# Side-chain replacements in a nanobody against an ArpU family regulator

The surface covered by the nanobody lay across several helices of an ArpU family transcriptional regulator from the Bacillus cereus group, extending onto a loop near the N-terminus and the C-terminal tail. It mixed hydrophobic patches with charged side chains. All structures and effects on binding described here came from computational prediction, with no laboratory measurement.

Target sequence: MKQLSLLPTIDKETEKKVQKEVINILKEYRALKIYFENAAEQKKEGVILFSRIGELERFNRMKFEQIEKVLQYVLDEEQRNIIVAKYLSNKKCNDDYIYDKLLMNRDKYYKKKKNAFWLIAISLGIM

Starting nanobody: EVQLVESGGGVVQPGGSLRLSCVASRIDVSLTLTAWYRQTPGNQRDWLATIFRNGSTIYADSVKGRFTVSRDNAKNTVYLQMNSLRPEDTALYYCRDALNDYWGQGTLVTVSS

A model of the two together, with the target as the first chain:
């Protein structure tokens, strides 16, 4: 993973702030996915959504698409599986349960999770 | 569409100060993350600092203690206060709306005696 050797050095406090924001963005992505699924269902049933403003929906769609591209094209399969299981599922799962289900060594799991976190942060322009 | 306009660049002596502004339109700066970068010719853009939606900030080690990011929601503006400037701070400075992936055009800062 060459990209980690090129990252700026940051302290632990900064790392925690970045991690918190990445987690918040992932929660928003999950909520936006549900929002867009509901909007598509209402349109299919012929419902007109006059109370929704087009500018807000376009803004939310742009955020959704940016995050989806990161998850699909920037993360590797193992990294994606970790992020989906930990942050994007409707079940609260601790890390021990997740790396057992994914058949990963504990040290590999935490390294993959940390690298996924930094790739998301850089790709979204947090850093 | 979103527009970001940087200003405040100029020529300053080493040890001097400048305040850069990033004025946003068609987006609320309090609802996005605004980051500052700089670029020298032939190099990639270097991340400098970010202000989060809740107002907290992070800095690259190279500028920590010398640069401060702040935000004025009423003016829809993000600032970069640069103190104790050095010749190596000479660069084109950009602001970026991270959540919408928009960049400003840049403002030039030159630090020379």
């Amino acid at each position: 993973m060459k990209q980690l050797s090129l990252l700026p050095t940051i302290d632990k406090e900064t790392e925690k702030k970045v991690q918190k924001e990445v987690i918040n963005i992932l929660k928003e992505y999950r909520a936006l996915k549900i929002y867009f699924e509901n909007a598509a269902e209402q349109k299919k049933e012929g419902v007109i959504l006059f109370s929704r403003i087009g500018e807000l929906e376009r803004f939310n769609r742009m955020k959704f698409e940016q995050i989806e591209k990161v998850l699909q094209y920037v993360l590797d399969e193992e990294q994606r599986n970790i992020i989906v299981a930990k942050y994007l599922s409707n079940k609260k799962c601790n890390d021990d349960y997740i790396y057992d289900k994914l058949l990963m060594n504990r040290d590999k799991y935490y390294k993959k999770k940390k690298n996924a976190f930094w790739l998301i942060a850089i790709s979204l322009g947090i850093m | 569409e979103v527009q970001l306009v940087e200003s405040g660049g100029g020529v300053v002596q080493p040890g001097g100060s400048l305040r850069l502004s990033c004025v946003a339109s068609r987006i609320d700066v309090s609802l996005t993350l605004t980051a500052w970068y700089r670029q020298t010719p032939g190099n990639q853009r270097d991340w400098l600092a970010t202000i989060f939606r809740n107002g907290s900030t992070i800095y690259a080690d190279s500028v920590k203690g010398r640069f401060t990011v702040s935000r004025d929601n009423a003016k829809n503006t993000v600032y970069l206060q640069m103190n104790s400037l050095r010749p190596e701070d000479t660069a084109l400075y950009y602001c970026r709306d991270a959540l919408n992936d928009y960049w400003g055009q840049g403002t030039l800062v030159t630090v020379s005696s």

In the starting model, binder L33, Y37, W47, T50 and F52 gathered around the target's tail residues I126 and M127. CDR2 also followed the target helix bearing T14, K17 and E21, while CDR3 reached target F59, M62 and Q66. Each mutant was compared with the parent sequence, meaning the best design up to that point.

## Mutant 1: T50->Y and R96->S

When T50->Y and R96->S were introduced, the predicted complex was far weaker. In the parent, binder T50 in CDR2 hydrogen-bonded to the backbone of target I126, and R96 in CDR3 only grazed target I122, S123 and G125. The mutant could not be placed reliably. Tyrosine may have crowded the tail, but neither replacement was tested alone, and both were dropped.

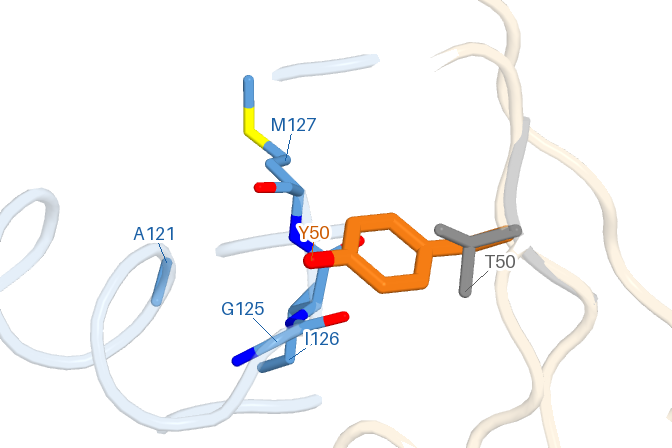
T50->Y laid onto the parent pose, with the old side chain gray, the new one orange and target A121, G125, I126 and M127 blue. Dashes in these pictures mark polar contacts in a single prediction; the description keeps to bonds found in a majority of the models.

## Mutant 2: T32->W

The predicted effect of T32->W on binding was favorable. Threonine at this CDR1 position had made no lasting contact, whereas tryptophan rested against target I25 and K63. Its broad ring probably bridged a gap to the isoleucine and the lysine's hydrocarbon stem. Binder L31 also gained contact with target F59, and binder W47 and D61 with target I10, although CDR3 gave up some packing. W32 was carried forward.

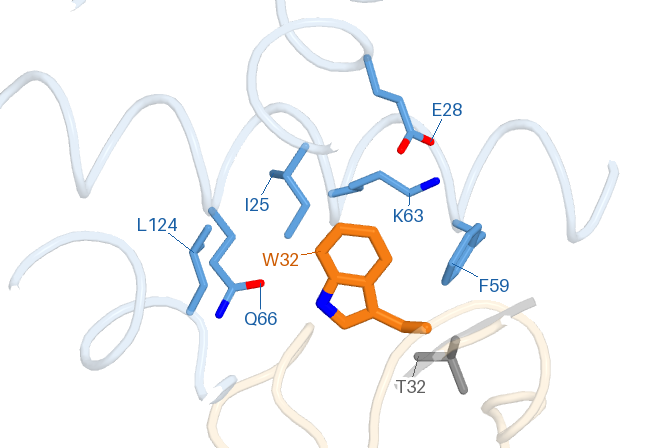
T32->W with target I25, F59 and K63.

## Mutant 3: A35->D and I58->Q

Against the parent sequence, A35->D with I58->Q was predicted to bind more weakly. Binder A35 in CDR1 had only brushed target G125, while D35 formed a salt bridge with target K17. In CDR2, I58 had lain against target T14 and K17; Q58 touched K17 and K20 and hydrogen-bonded to E21 and the K17 backbone. These polar contacts belonged to a different pose, apparently a poorer fit overall, and the parent was retained.

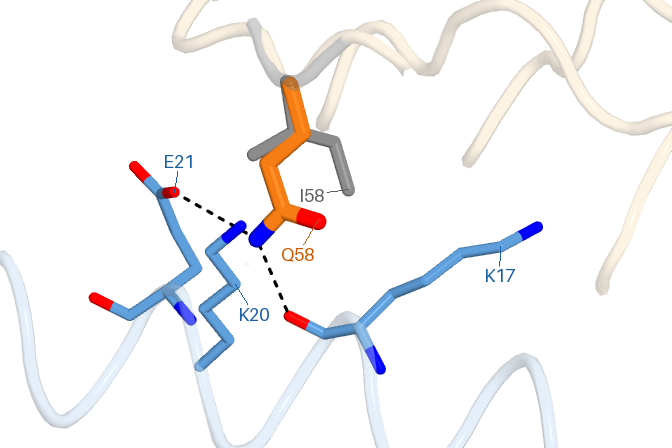
I58->Q with target K17, K20 and E21, the old binder laid onto the new pose.

## Mutant 4: A98->E and L99->M

Owing to A98->E and L99->M, the modelled complex weakened greatly and had no dependable pose. In the parent's CDR3, A98 touched target G125 and made a backbone hydrogen bond to Q66, while L99 contacted target F59, M62 and K63. A charged glutamate may have fitted poorly so close to the tail, though methionine could also have contributed. Neither was kept.

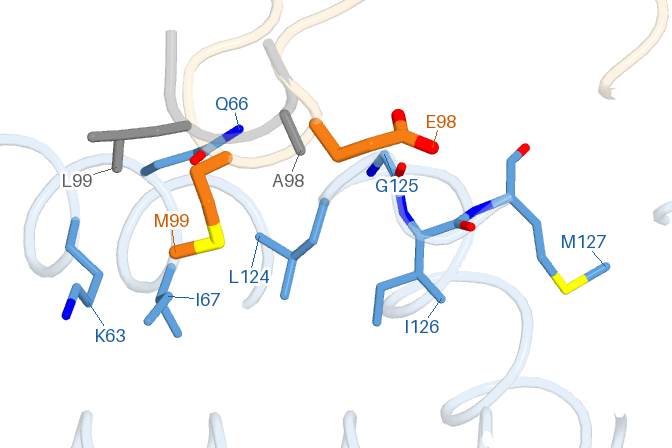
A98->E and L99->M overlaid on the parent pose near target K63, Q66 and G125.

## Mutant 5: R53->T and I58->L

With R53->T and I58->L introduced into CDR2, predicted binding was much weaker. Binder R53 had formed salt bridges with target E21 and E28, despite lying near the like-charged K63. Threonine could not supply that charge, and leucine altered the branching of the side chain facing target T14 and K17. No trustworthy pose emerged to explain the loss, and the parent stood.

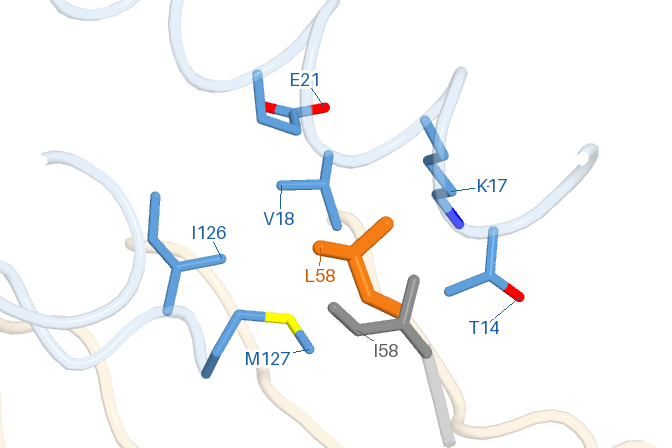
I58->L with target T14, K17 and V18.

## Mutant 6: T50->S and I58->Y

The computed effect of T50->S with I58->Y was strongly detrimental, leaving the binder's placement uncertain. Binder T50 now lay against target I126 as well as bonding to its backbone; serine kept the hydroxyl but lacked the methyl group. Tyrosine at binder position 58 may have been too bulky beside target T14 and K17. The pair was discarded.

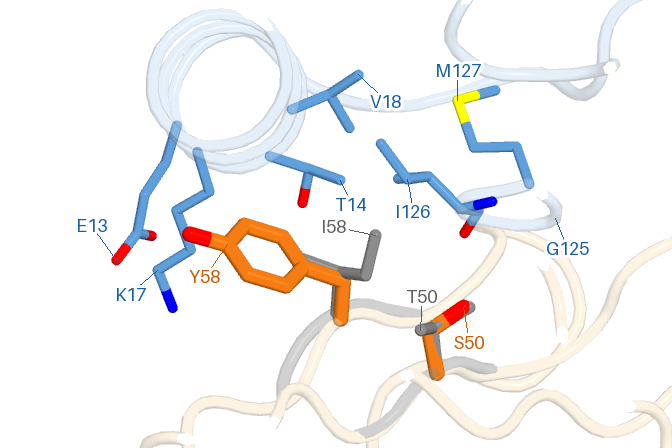
T50->S and I58->Y on the parent pose, with target T14, K17 and I126.

## Mutant 7: F52->Y and R96->M

Compared with the parent sequence, F52->Y with R96->M was far weaker in the prediction, and no credible complex formed. The ring of binder F52 in CDR2 had rested against target E21 and I126, where an added hydroxyl might not have fitted. Binder R96 made only marginal contact, but an indirect role could not be excluded. Both original residues stayed.

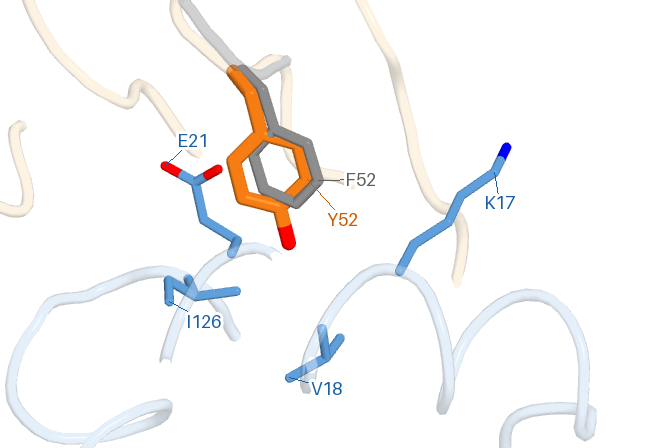
F52->Y on the parent pose, with target K17, V18, E21 and I126.

## Mutant 8: W32->I

Owing to W32->I, the predicted complex weakened. Isoleucine made no steady contact where tryptophan had met target I25 and K63. Binder L99 picked up target I25 and L124, but binder W47, T50 and D61 lost interactions with target I10, I126 and T9, respectively. Since neither threonine nor isoleucine engaged this patch, reach and ring area seemed to matter beyond hydrophobicity alone. W32 was retained.

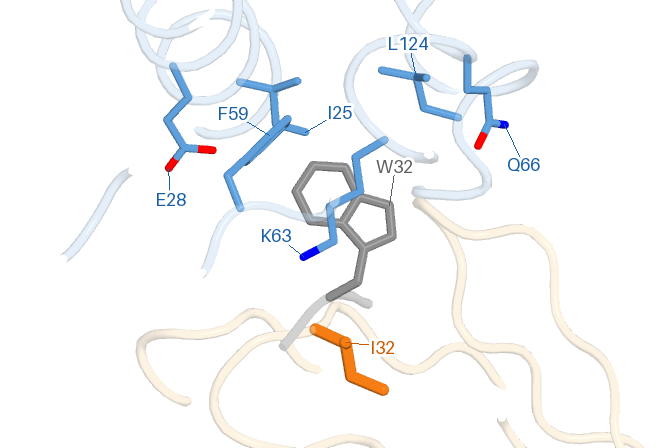
W32->I with target I25, F59 and K63.

## Mutant 9: I58->P and R96->K

When I58->P and R96->K were introduced, the modelled complex was much weaker, with no settled pose. Lysine preserved the charge at binder position 96. Proline removed both the side chain that met target T14 and K17 and a backbone amide hydrogen, possibly distorting the binder's strand. The parent was unchanged.

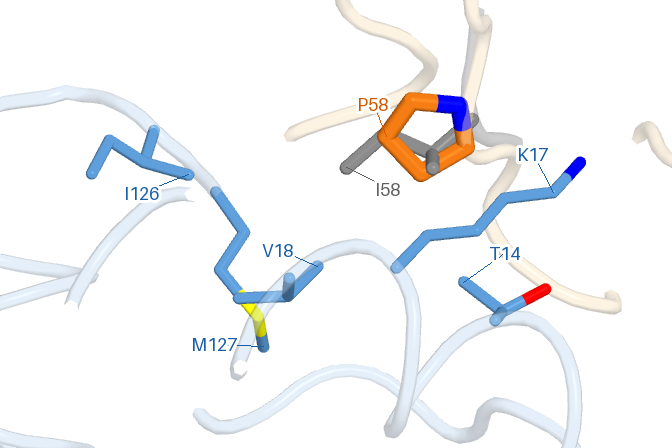
I58->P with target T14, K17 and V18.

## Mutant 10: N54->R and A98->P

The effect of N54->R with A98->P on predicted binding was favorable. Neither residue at CDR2 position 54 touched the target consistently. Binder P98 kept the backbone bond to target Q66 and the contact with G125, and added L124; its ring may also have stiffened CDR3.

Binder S56 gained a hydrogen bond to target E21 as R53 lost its salt bridge there, and binder I58 reached target V18. Binder Y37 and T50 gave up some contact with the tail. Both replacements were carried forward, their separate contributions unknown.

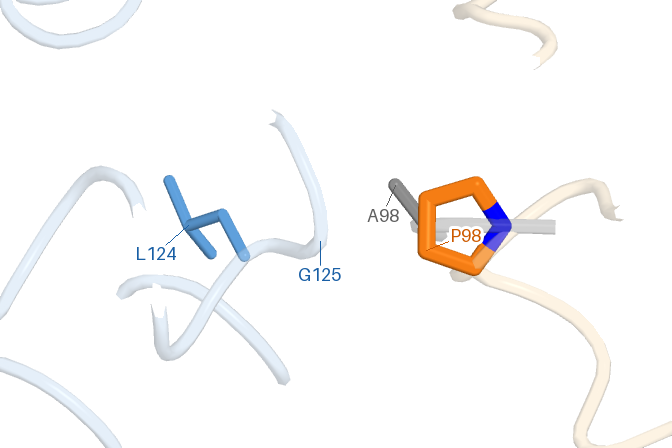
A98->P with target L124 and G125.

## Mutant 11: W32->Y and F52->A

Relative to the parent sequence, W32->Y with F52->A was expected to bind far more weakly. Binder W32 had contacted target I25, F59 and K63, and binder F52 had covered target E21 and I126. Shrinking one ring and deleting the other plausibly loosened both patches, although the model was too uncertain to show this. Neither replacement was adopted.

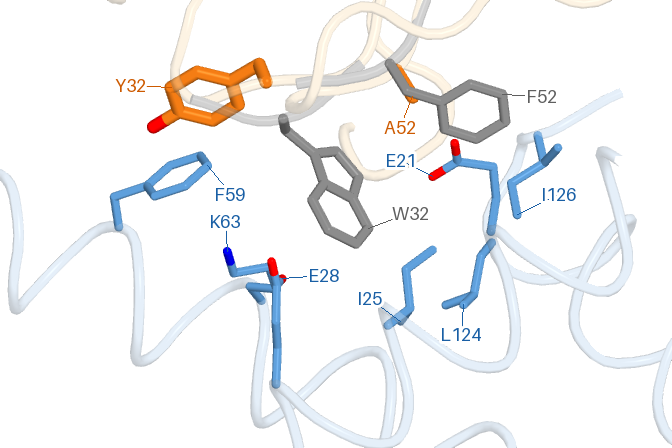
W32->Y and F52->A on the parent pose, with target E21, I25, K63 and I126.

## Mutant 12: F52->L and P98->L

Owing to F52->L and P98->L, the computed complex weakened sharply and lost its defined arrangement. Both binder positions remained hydrophobic, which suggested that shape mattered: leucine offered neither a flat face for target E21 and I126 nor a compact ring beside target L124 and G125. The parent was kept.

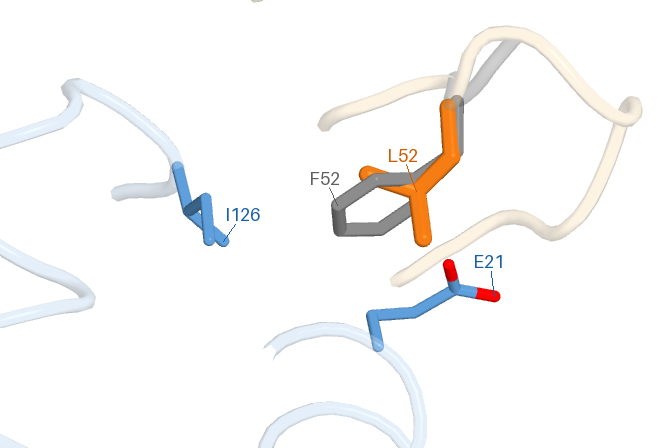
F52->L on the parent pose, with target E21 and I126.

## Mutant 13: I58->Y and P98->L

Once I58->Y and P98->L were introduced, predicted binding was far weaker, with no reliable placement. Binder I58 had fitted against target T14, K17 and V18, and binder P98 against target L124 and G125. Larger side chains may have crowded either site. Each replacement had appeared in another unfavorable pair, but never alone, and both were set aside.

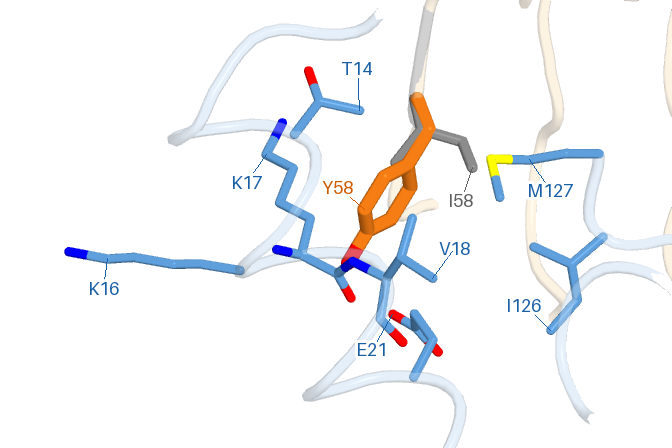
I58->Y on the parent pose, with target T14, K17 and V18.

## Mutant 14: L31->F and L33->Y

The modelled effect of L31->F and L33->Y, both in CDR1, was favorable. Binder F31 kept leucine's contacts with target L56 and F59 and extended to N60 and K63. Binder L33 had touched only target I126, whereas Y33 also met I25 and L124 and hydrogen-bonded to the L124 backbone. The rings probably covered these surfaces more fully.

Binder V2 reached target F59, and binder R26 formed a salt bridge with target E55, though close to the positive R58. Binder W32 lost target F59, and binder P98 lost target L124 and G125. The pair entered the parent sequence.

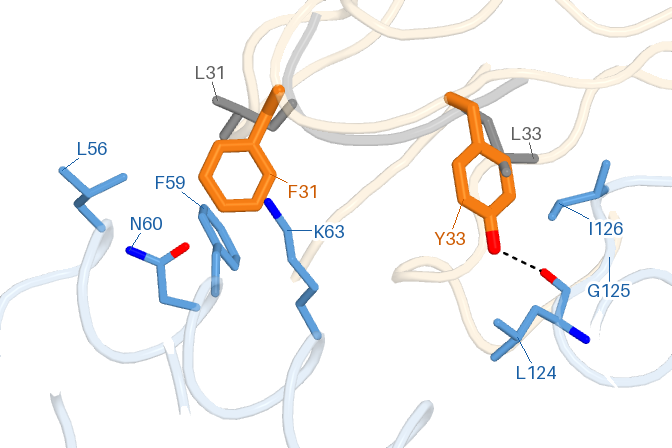
L31->F and L33->Y with target L56, F59, N60, K63, L124 and I126.

## Mutant 15: W32->T and F52->L

Against the parent sequence, W32->T with F52->L was predicted to be far weaker. Binder W32 had lain against target K63 and I67, but T32 met only F59. Binder L52 kept target E21 and lost I126, and the salt bridge from binder R26 to target E55 disappeared. Earlier single replacements suggested that losing tryptophan explained at least part of the decline. The parent stood.

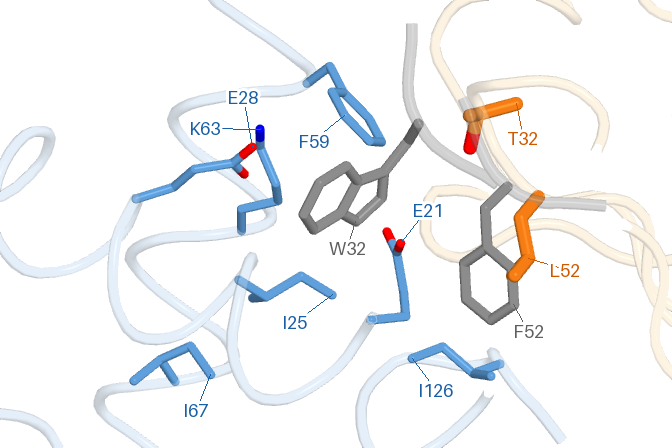
W32->T and F52->L with target E21, F59, K63, I67 and I126.

## Mutant 16: F31->L and F52->Y

Owing to F31->L and F52->Y, the predicted complex weakened greatly, and its geometry was unresolved. Leucine removed the binder ring that had reached target N60 and K63, while tyrosine added a hydroxyl to the ring facing target E21 and I126. Either could have been costly, and neither was kept.

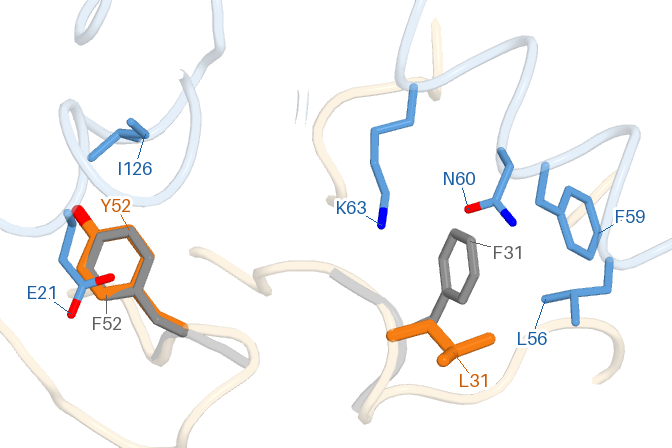
F31->L and F52->Y on the parent pose, with target E21, F59, N60, K63 and I126.

## The resulting design

The best design was mutant 14, carrying L31->F, T32->W, L33->Y, N54->R and A98->P. Its interface was modelled with confidence, and its predicted binding was far better than that of the starting nanobody.

Final sequence: EVQLVESGGGVVQPGGSLRLSCVASRIDVSFWYTAWYRQTPGNQRDWLATIFRRGSTIYADSVKGRFTVSRDNAKNTVYLQMNSLRPEDTALYYCRDPLNDYWGQGTLVTVSS

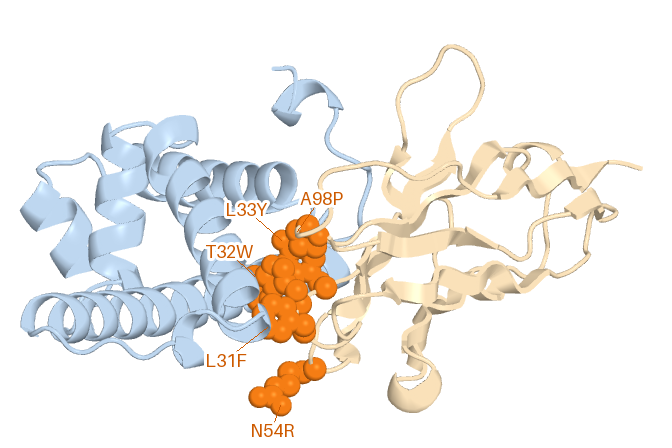
The final complex, with the target pale blue, the binder pale orange and side chains that differ from the start as orange spheres.

## What the predictions favored

The predictions favored large aromatic side chains in CDR1. The clearest case was binder W32 beside target K63, which outperformed threonine and isoleucine in single replacements. Binder F31 and Y33 helped as a pair, covering the target patches around F59 and around I25, L124 and I126. Compact proline suited binder position 98, though it arrived together with R54.

The favored designs held the target's tail with binder Y37, W47, T50 and F52, set binder I58 against target T14 and K17, and paired binder R53 and K64 with acidic target residues. Every mutant altering binder position 50, 52, 53, 58 or 96 fared worse, even with conservative changes, as did those with glutamate or leucine at 98. Those results all came from paired replacements, so no single position was shown to be essential. Together they argued against shrinking the interface rings, adding bulk at binder positions 50 and 98, or trading the fit of I58 for polar contacts.